# Designing an antibody against ribosomal protein bL21

The target is large ribosomal subunit protein bL21 from Planctomycetota.

Target sequence: MYAIVRLGNHQFRAEKGETFAVDSLPNTKPGGTLEVTDVLFTANGADVKVGTPTVKGAKVVLEIIRDQKGKKVRFTKFDRTDNYRRKLGHRQTQTLVRVKDIVV

Starting antibody Fv, numbered sequentially along each chain: VH: EVQLQQPGPVLVKPGASVRMSCKASGYTFTDHNMNWVKQSHGKSLEWIGIIKPNMSLAKYNQKFKGKATLTVDTSSSTAYMELNSLTSEDSAVYYCTRNDELDDKIQFGAYWGQGTSVTVSS VL: DVVLTQTPLSLPVNIGDQASISCKSTKSLLDSDGNNYLDWYLQKPGQSPQLLIYLASNRFSGVPDRFSGSGSGTDFTLKISRVEAEDLGVYYCFQSLDDITFGSGTKLEIK

A model of the two together, with the target as the first chain:
């Protein structure tokens, strides 16, 4: 069984046991889970479901393997008194995950 | 200015489902995580879960796995929470809340919706 | 699970009094980055919670300087140097280090 999921600007083929990195959420711990509901397509043999735009009730459950502290991405600080953009200073971190389950 | 608009009170029957919205304005919706919080009458606050809108990636409090489902519609800048199989224990005020973009150390609760009161009644 | 215990549960005061609220955690909230992941919220009657203090001691934008947070590890304190009528409500401590939890609340009310 596999699913096609949308994560950011990319589509991924998710199959149980596959690993990849996602942008981190706060308070992630190894052994915990994350869920993706932006499921565009599922296939279980001949049983195929196509999303419009997503497959209703479908989700992909991801197991957290570890956090991976990435390089912190910073924008140049702008003057804060007018139409300038606010400074965005946040850590760009990733979490290594494994596909644990595909629920249809 | 950052605003999180939530619908007014709802009355629902036991066993039904309810889906409530949190419409965001005054910022780029996909740049900030959205949290959901439950407050039962006369009780403290409970964290339900968080969603990263740019990836539709969610993490849940174990207590709410299978009860709550968090989704987003990025085209309308709206976060959603659905509660299923409602019981009287689900009667509460439900808040959406967002972090602050100016200080990455504020990862929770900088901006709050006004809350949606859900009453589950037979 | 991290349990946050607040004392007192009810704190009657007169306007102009000092107020002090304690929050104790069953687990250290001091992370390896040197920050204590303990915040304080105020919920005024009929309103949503509002952030007062983050990372134990930092005032959120627009919060008056009569509010101060202190403490580290497992013991934290919120102080109000001179209580005003607008400060009345329920105060919650909050931790985000391990499985986000809230304290039981402290109601600040007029004697």
């Amino acid at each position: 069984m596999y699913a096609i999921v949308r994560l950011g600007n990319h589509q991924f083929r998710a199959e149980k046991g596959e690993t990849f990195a996602v942008d981190s959420l706060p308070n992630t711990k190894p052994g915990g889970t994350l869920e993706v509901t932006d499921v565009l397509f599922t296939a279980n043999g001949a049983d195929v479901k196509v999303g419009t735009p997503t497959v209703k009730g479908a989700k992909v459950v991801l197991e957290i393997i570890r956090d991976q502290k990435g390089k912190k991405v910073r924008f140049t600080k702008f003057d804060r008194t007018d139409n300038y953009r606010r400074k965005l200073g946040h850590r760009q971190t990733q979490t290594l995950v494994r596909v644990k389950d595909i629920v249809v | 200015e950052v605003q999180l608009q939530q619908p007014g009170p709802v009355l629902v029957k036991p066993g039904a489902s309810v889906r409530m919205s949190c419409k965001a304005s005054g910022y780029t919706f996909t740049d900030h995580n959205m949290n959901w919080v439950k407050q039962s009458h006369g009780k403290s606050l409970e964290w339900i879960g968080i969603i990263k809108p740019n990836m539709s990636l969610a993490k849940y409090n174990q207590k709410f796995k299978g009860k709550a489902t968090l989704t987003v519609d990025t085209s309308s800048s709206t976060a959603y929470m659905e509660l299923n199989s409602l019981t009287s224990e689900d009667s509460a005020v439900y808040y959406c809340t967002r972090n602050d973009e100016l200080d990455d150390k504020i990862q929770f609760g900088a901006y709050w919706g006004q809350g949606t009161s859900v009453t589950v009644s037979s | 699970d991290v349990v946050l215990t607040q004392t007192p549960l009810s704190l009657p005061v007169n306007i102009g009094d000092q107020a002090s609220i304690s929050c104790k955690s069953t687990k250290s909230l001091l992370d390896s980055d040197g920050n204590n992941y303990l915040d304080w919220y105020l919920q005024k009657p009929g309103q949503s919670p509002q952030l007062l203090i983050y990372l134990a001691s930092n005032r959120f934008s627009g919060v008056p300087d009569r509010f101060s947070g202190s403490g580290s590890g497992t013991d934290f304190t919120l102080k109000i140097s001179r209580v005003e009528a607008e400060d009345l409500g329920v105060y919650y401590c909050f931790q985000s280090l391990d499985d986000i939890t809230f304290g039981s609340g402290t109601k600040l009310e007029i004697k």

The structures and binding effects that follow, however plausible, are computed rather than measured.

## CDR-H2 and the surrounding loops

Heavy Lys52 lies against target Asp23 and Leu25 and hydrogen-bonds to the Ser24 backbone, while heavy Leu102 grazes target Arg86 and Lys87. How does predicted affinity change with heavy K52S + L102F?

Prediction: It falls sharply, so the starting design remains the baseline. Ser52 only brushes target Leu25 and Phe102 finds no steady partner, although heavy Ile106 and Phe108 gain contact with target Pro26, and light Ile100 with Asn27. Serine is probably too short to replace lysine, but either substitution could contribute.

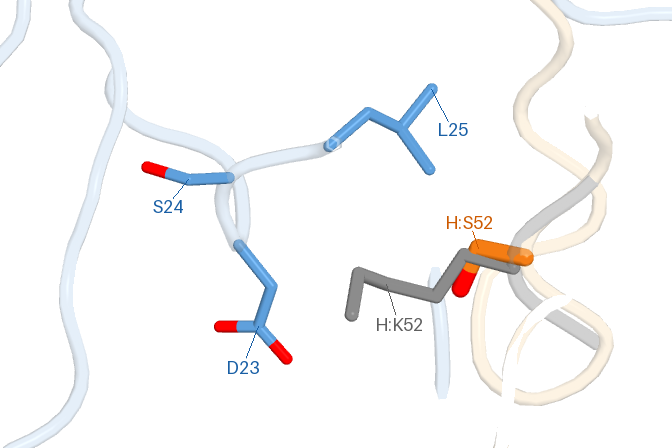
Heavy K52S beside target Asp23, Ser24 and Leu25, with the old side chain gray, the new one orange and the target's residues blue. Throughout, dashed lines are the polar contacts of just the one model drawn; the text goes by what most predictions agree on, which may be fewer bonds.

Light Tyr37 has no steady target contact, and light Leu97 just reaches target Asn27. What would you expect from light Y37K + L97V?

Prediction: Expect stronger binding, probably; this variant becomes the baseline. Lys37 still has no partner and Val97 still grazes target Asn27, so the contacts do not explain the gain.

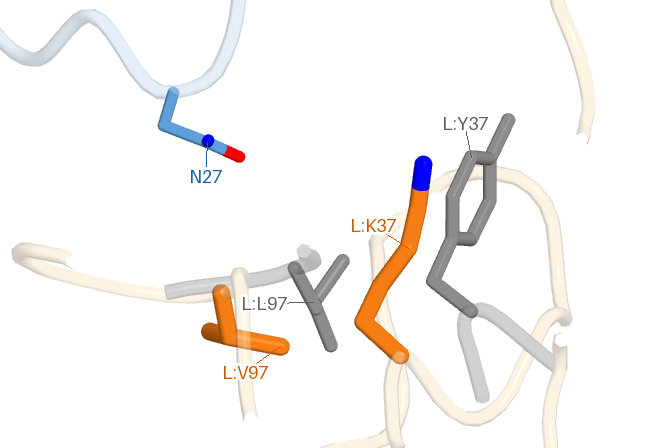
Light Y37K + L97V, with target Asn27.

Heavy Leu57 nestles against target Val22, Leu25 and Leu34. Heavy Lys59 also touches Leu34 and hydrogen-bonds to the target's Asn27 backbone. Would heavy L57Y + K59D be an upgrade?

Prediction: No, a large computed downgrade, and the baseline stands. No reliable binding arrangement emerges. Tyrosine may crowd the hydrophobic patch, and aspartate cannot donate lysine's hydrogen bond, but their effects cannot be separated.

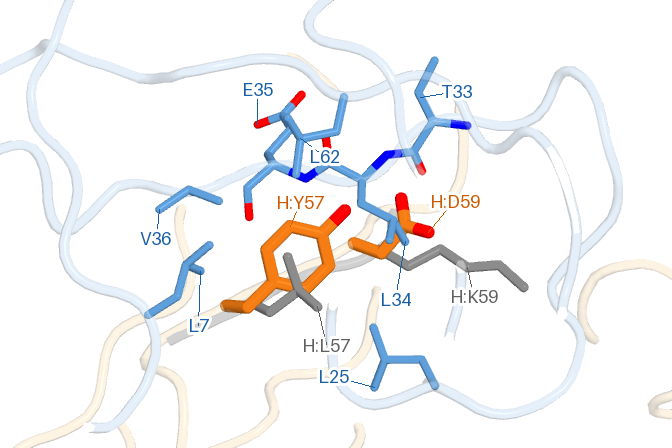
Heavy L57Y + K59D laid onto the baseline's pose, near target Leu25, Leu34 and Val36.

## Around target Leu25 and Pro26

Heavy Phe108, in CDR-H3, makes no lasting contact with the target. What does heavy F108W do to predicted affinity?

Prediction: It rises, and Trp108 joins the baseline. The new residue rests on target Pro26 and Asn27, while light Val97 and Asp98 gain backbone hydrogen bonds to target Lys29 and Asn27, respectively. The larger ring probably spans a gap, and aromatic faces generally pack well against proline.

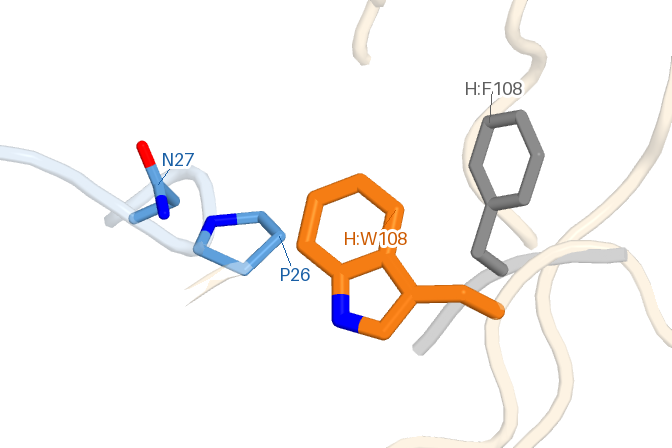
Heavy F108W with target Pro26 and Asn27.

Heavy Lys52 still contacts target Asp23, Ser24 and Leu25. What would you expect from heavy K52L alone?

Prediction: Expect much weaker binding; the baseline keeps lysine. Leu52 touches target Asp23 and Leu25 but cannot hydrogen-bond to Ser24. Heavy Trp108 and light Ser96 also lose their contacts with target Asn27. As the serine variant hinted, this site beside an acidic residue seems to suit a long, positively charged side chain.

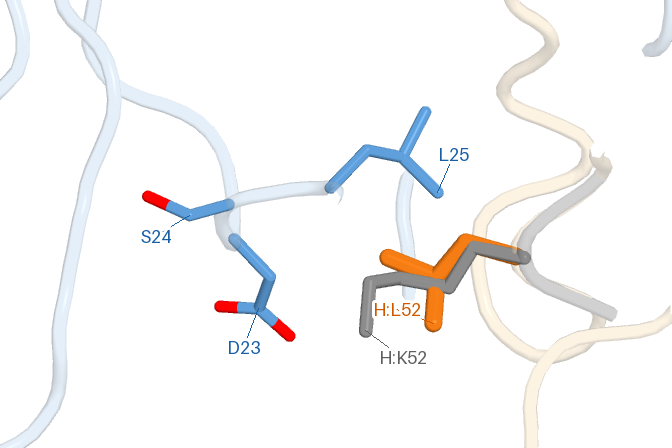
Heavy K52L with target Asp23, Ser24 and Leu25.

Suppose heavy L57F replaces the leucine sitting on target Val22, Leu25 and Leu34. Is that an upgrade?

Prediction: No, a modelled downgrade, and leucine stays. Phe57 keeps those partners and adds target Val36, but light Ser96 loses its hydrogen bond to target Asn27. The bulkier ring may shift the antibody, so touching more need not mean fitting better.

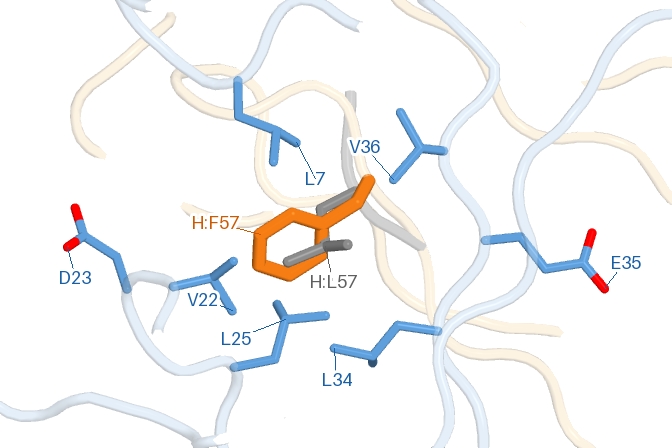
Heavy L57F among target Val22, Leu25, Leu34 and Val36.

Heavy Leu57 covers that same patch, and light Ser96 bonds through its backbone to target Asn27. Where does predicted affinity go with heavy L57E + light S96R?

Prediction: It drops steeply, leaving the baseline in place. The variant has no trustworthy pose. Burying a carboxylate among hydrophobic side chains is probably costly, though the large arginine may also interfere.

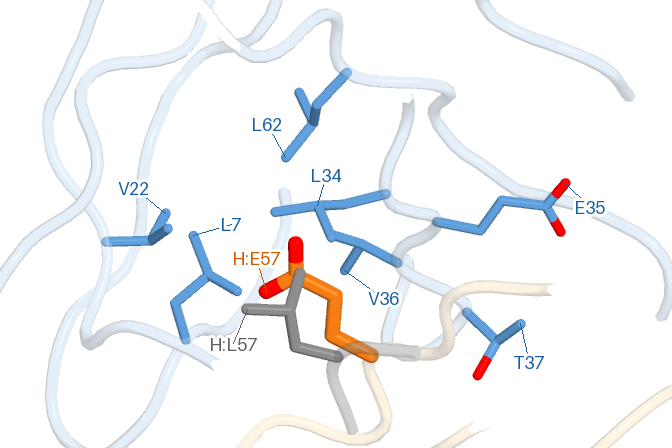
Heavy L57E laid onto the baseline's pose, near target Val22, Leu34 and Val36.

## CDR-L3 and target Asn27

Light Ser96 and Asp98 both use their backbones to hydrogen-bond to target Asn27. What would you expect from light S96A + D98G?

Prediction: Expect roughly unchanged binding, and the same baseline. Ala96 only skims target Asn27, while Gly98 keeps its bond, which needs no side chain. Neither original side chain appears essential.

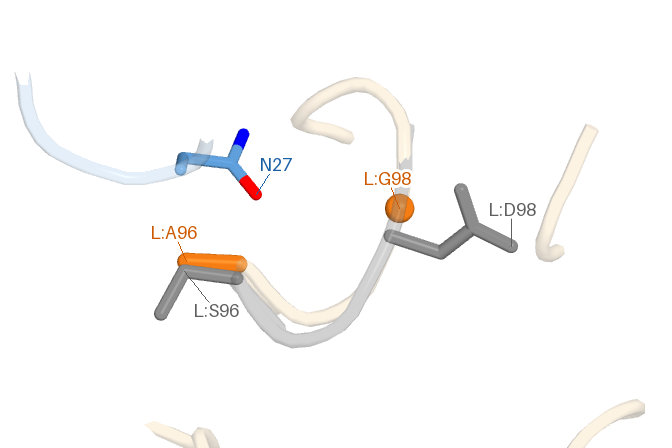
Light S96A + D98G with target Asn27.

Light Ile100 leans on target Asn27. Would swapping in light I100V be an upgrade?

Prediction: No, more of a wash in computed binding, so isoleucine stays. The shorter valine hardly reaches target Asn27, and heavy Trp108 loses that contact. Target Lys29 loses a salt bridge from light Asp31 and a hydrogen bond from light Val97. These contacts may individually matter little.

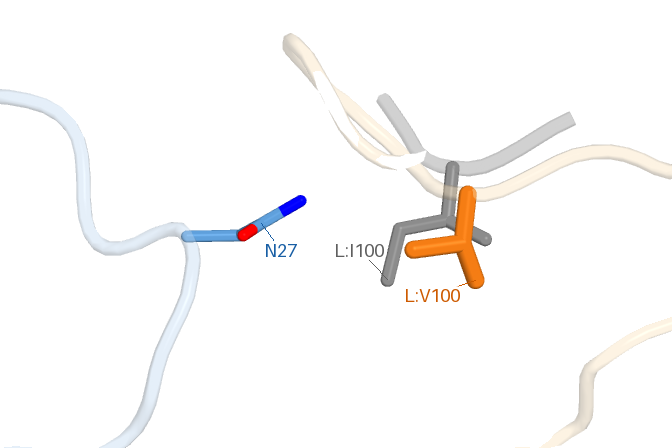
Light I100V with target Asn27.

## Along CDR-H2 and across to CDR-L3

Heavy Asn54 shares a backbone-to-backbone hydrogen bond with target Gly8, and light Asp99 has no steady partner. How does predicted affinity respond to heavy N54S + light D99E?

Prediction: It rises, and both substitutions enter the baseline. Ser54 keeps the backbone bond, and Glu99 remains without steady contact. Heavy Lys59 now touches target Thr28, while the salt bridge from light Asp31 to target Lys29 disappears. A subtle repositioning may help, but neither substitution can be credited alone.

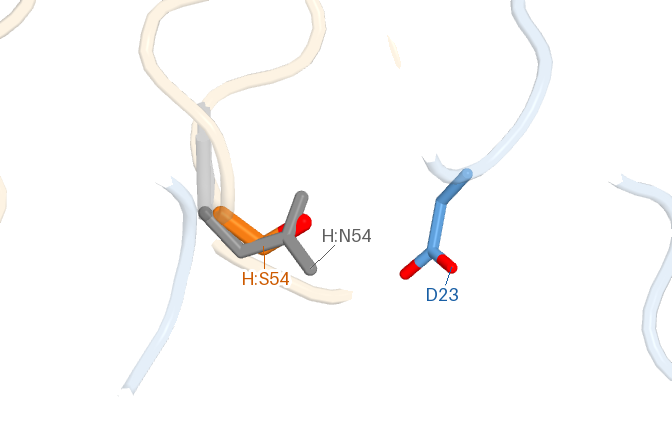
Heavy N54S near target Asp23.

Heavy Leu57 remains on target Val22, Leu25 and Leu34, while heavy Asp104 makes no steady contact. What would you expect from heavy L57F + D104G?

Prediction: Expect far weaker binding; neither substitution is kept. Phe57 again reaches target Val36, and Gly104 has no partner. Heavy Lys52 gains packing on target Ser24 and the light Asp31 salt bridge returns. However, heavy Lys59 loses a hydrogen bond to target Asn27 and its contact with Thr28, and light Ile100 slips off Asn27. Phenylalanine probably fits poorly again, and glycine may loosen CDR-H3.

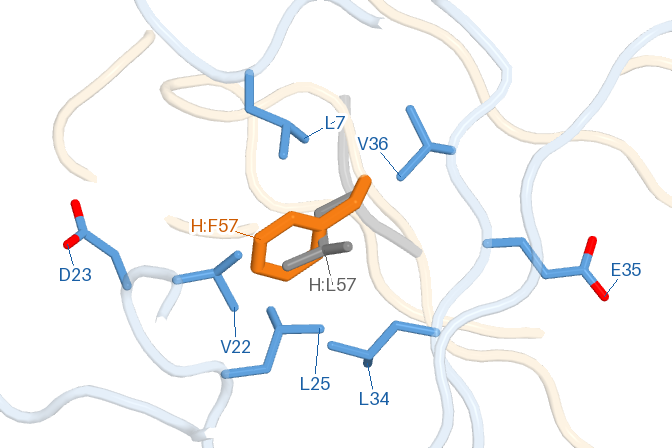
Heavy L57F, drawn with target Val22, Leu25, Leu34 and Val36.

Light Ser96 offers its backbone to target Asn27. Suppose light S96T goes in: is that an upgrade?

Prediction: No, modelled binding is about level, and serine stays. Thr96 preserves the hydrogen bond. Together with the alanine variant, this suggests that small side chains are interchangeable here.

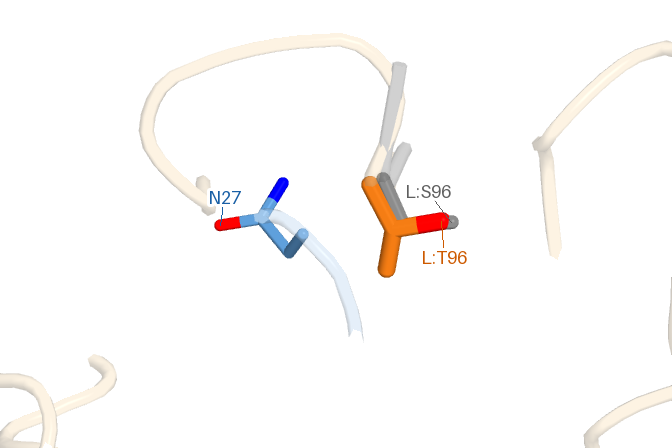
Light S96T with target Asn27.

Heavy Ile50 sits against target Leu25 and Pro26. What happens to predicted affinity with heavy I50L?

Prediction: It holds steady, as does the baseline. Leu50, similarly sized and hydrophobic, covers the same residues. Heavy Lys52 loses its bond to the target's Ser24 backbone, suggesting that this bond alone does not explain the lysine's value.

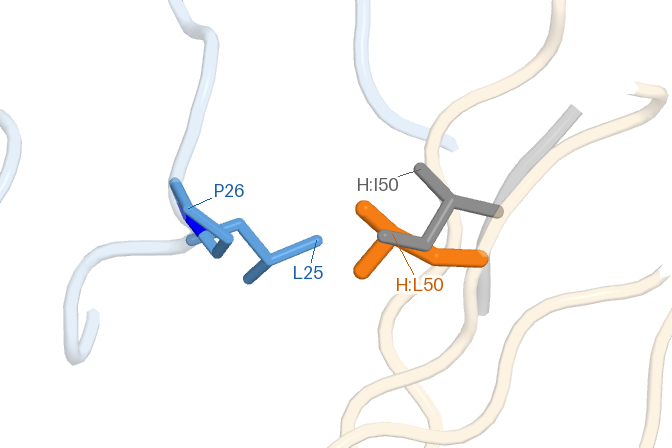
Heavy I50L with target Leu25 and Pro26.

Heavy Ala58 pairs backbone to backbone with target Glu35. What would you expect from heavy A58L?

Prediction: Expect weaker binding, likely, so alanine remains. Leu58 keeps the bond and adds packing on target Glu35, and the light Asp31 salt bridge reappears. Yet heavy Met55 leaves target Val22, and heavy Lys59 leaves Thr28. The extra bulk probably displaces neighbouring parts of CDR-H2.

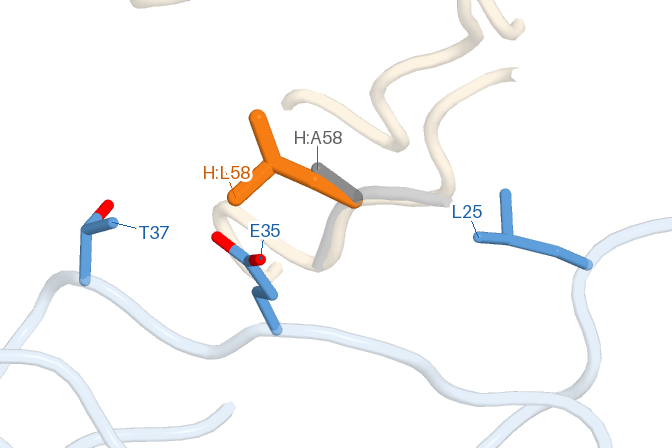
Heavy A58L with target Leu25, Glu35 and Thr37.

Heavy Ser54 bonds to the target's Gly8 backbone, and heavy Trp108 covers target Pro26 and Asn27. Would heavy S54K + W108F be an upgrade?

Prediction: No, a computed downgrade, and the baseline stands. Lys54 keeps the backbone bond, but Phe108 loses steady contact and heavy Ile106 leaves target Pro26. Heavy Lys59 trades a hydrogen bond to target Asn27 and its Thr28 contact for a bond to the Pro26 backbone. Losing tryptophan is the likely cause, given its earlier solo gain, though Lys54 may contribute.

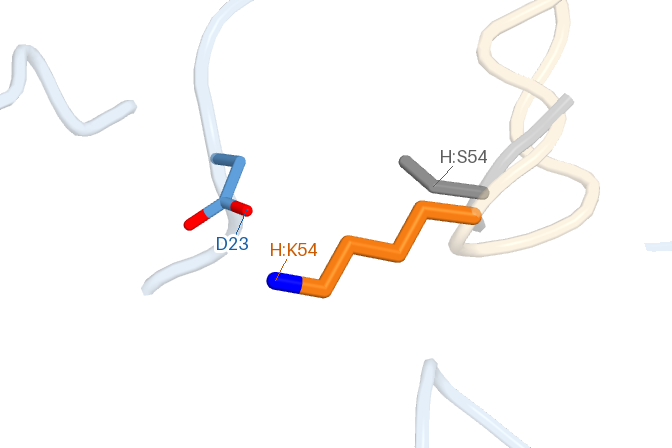
Heavy S54K near target Asp23.

## What the target wants

The best design carries heavy N54S + F108W and light Y37K + L97V + D99E. It has a confidently modelled interface and is predicted to bind far better than the start.

Final sequence: VH: EVQLQQPGPVLVKPGASVRMSCKASGYTFTDHNMNWVKQSHGKSLEWIGIIKPSMSLAKYNQKFKGKATLTVDTSSSTAYMELNSLTSEDSAVYYCTRNDELDDKIQWGAYWGQGTSVTVSS VL: DVVLTQTPLSLPVNIGDQASISCKSTKSLLDSDGNNKLDWYLQKPGQSPQLLIYLASNRFSGVPDRFSGSGSGTDFTLKISRVEAEDLGVYYCFQSVDEITFGSGTKLEIK

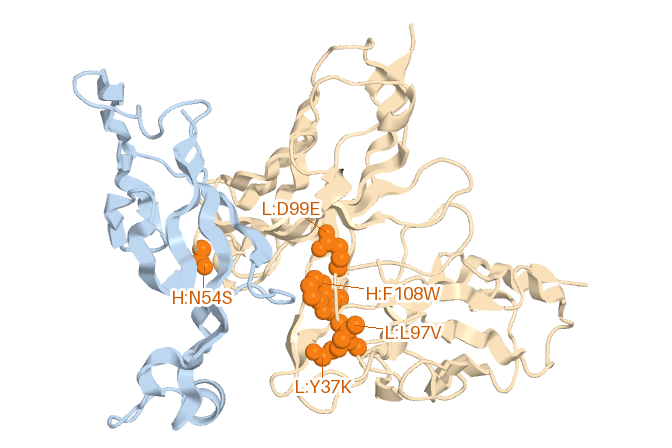
The final complex, with the target pale blue, the binder pale orange and side chains that differ from the start as orange spheres.

The predictions favor an interface carried by heavy CDR-H2. Leucine at heavy 57 suits the hydrophobic patch of target Val22, Leu25 and Leu34, flanked by Met55 and isoleucine or leucine at 50. Heavy 52 wants lysine beside target Asp23. Heavy Lys59 reaches target Asn27, though it is never varied alone. Heavy 54 and 58 bond through their backbones, with small serine and alanine in the best design.

Target Pro26 and Asn27 favor tryptophan at heavy 108, while light CDR-L3 supplies backbone hydrogen bonds and tolerates small side chains at 96 and 98. The predictions argue against replacing heavy Lys52 with serine or leucine, putting an aromatic ring or probably a charge at heavy 57, and adding bulk at heavy 58.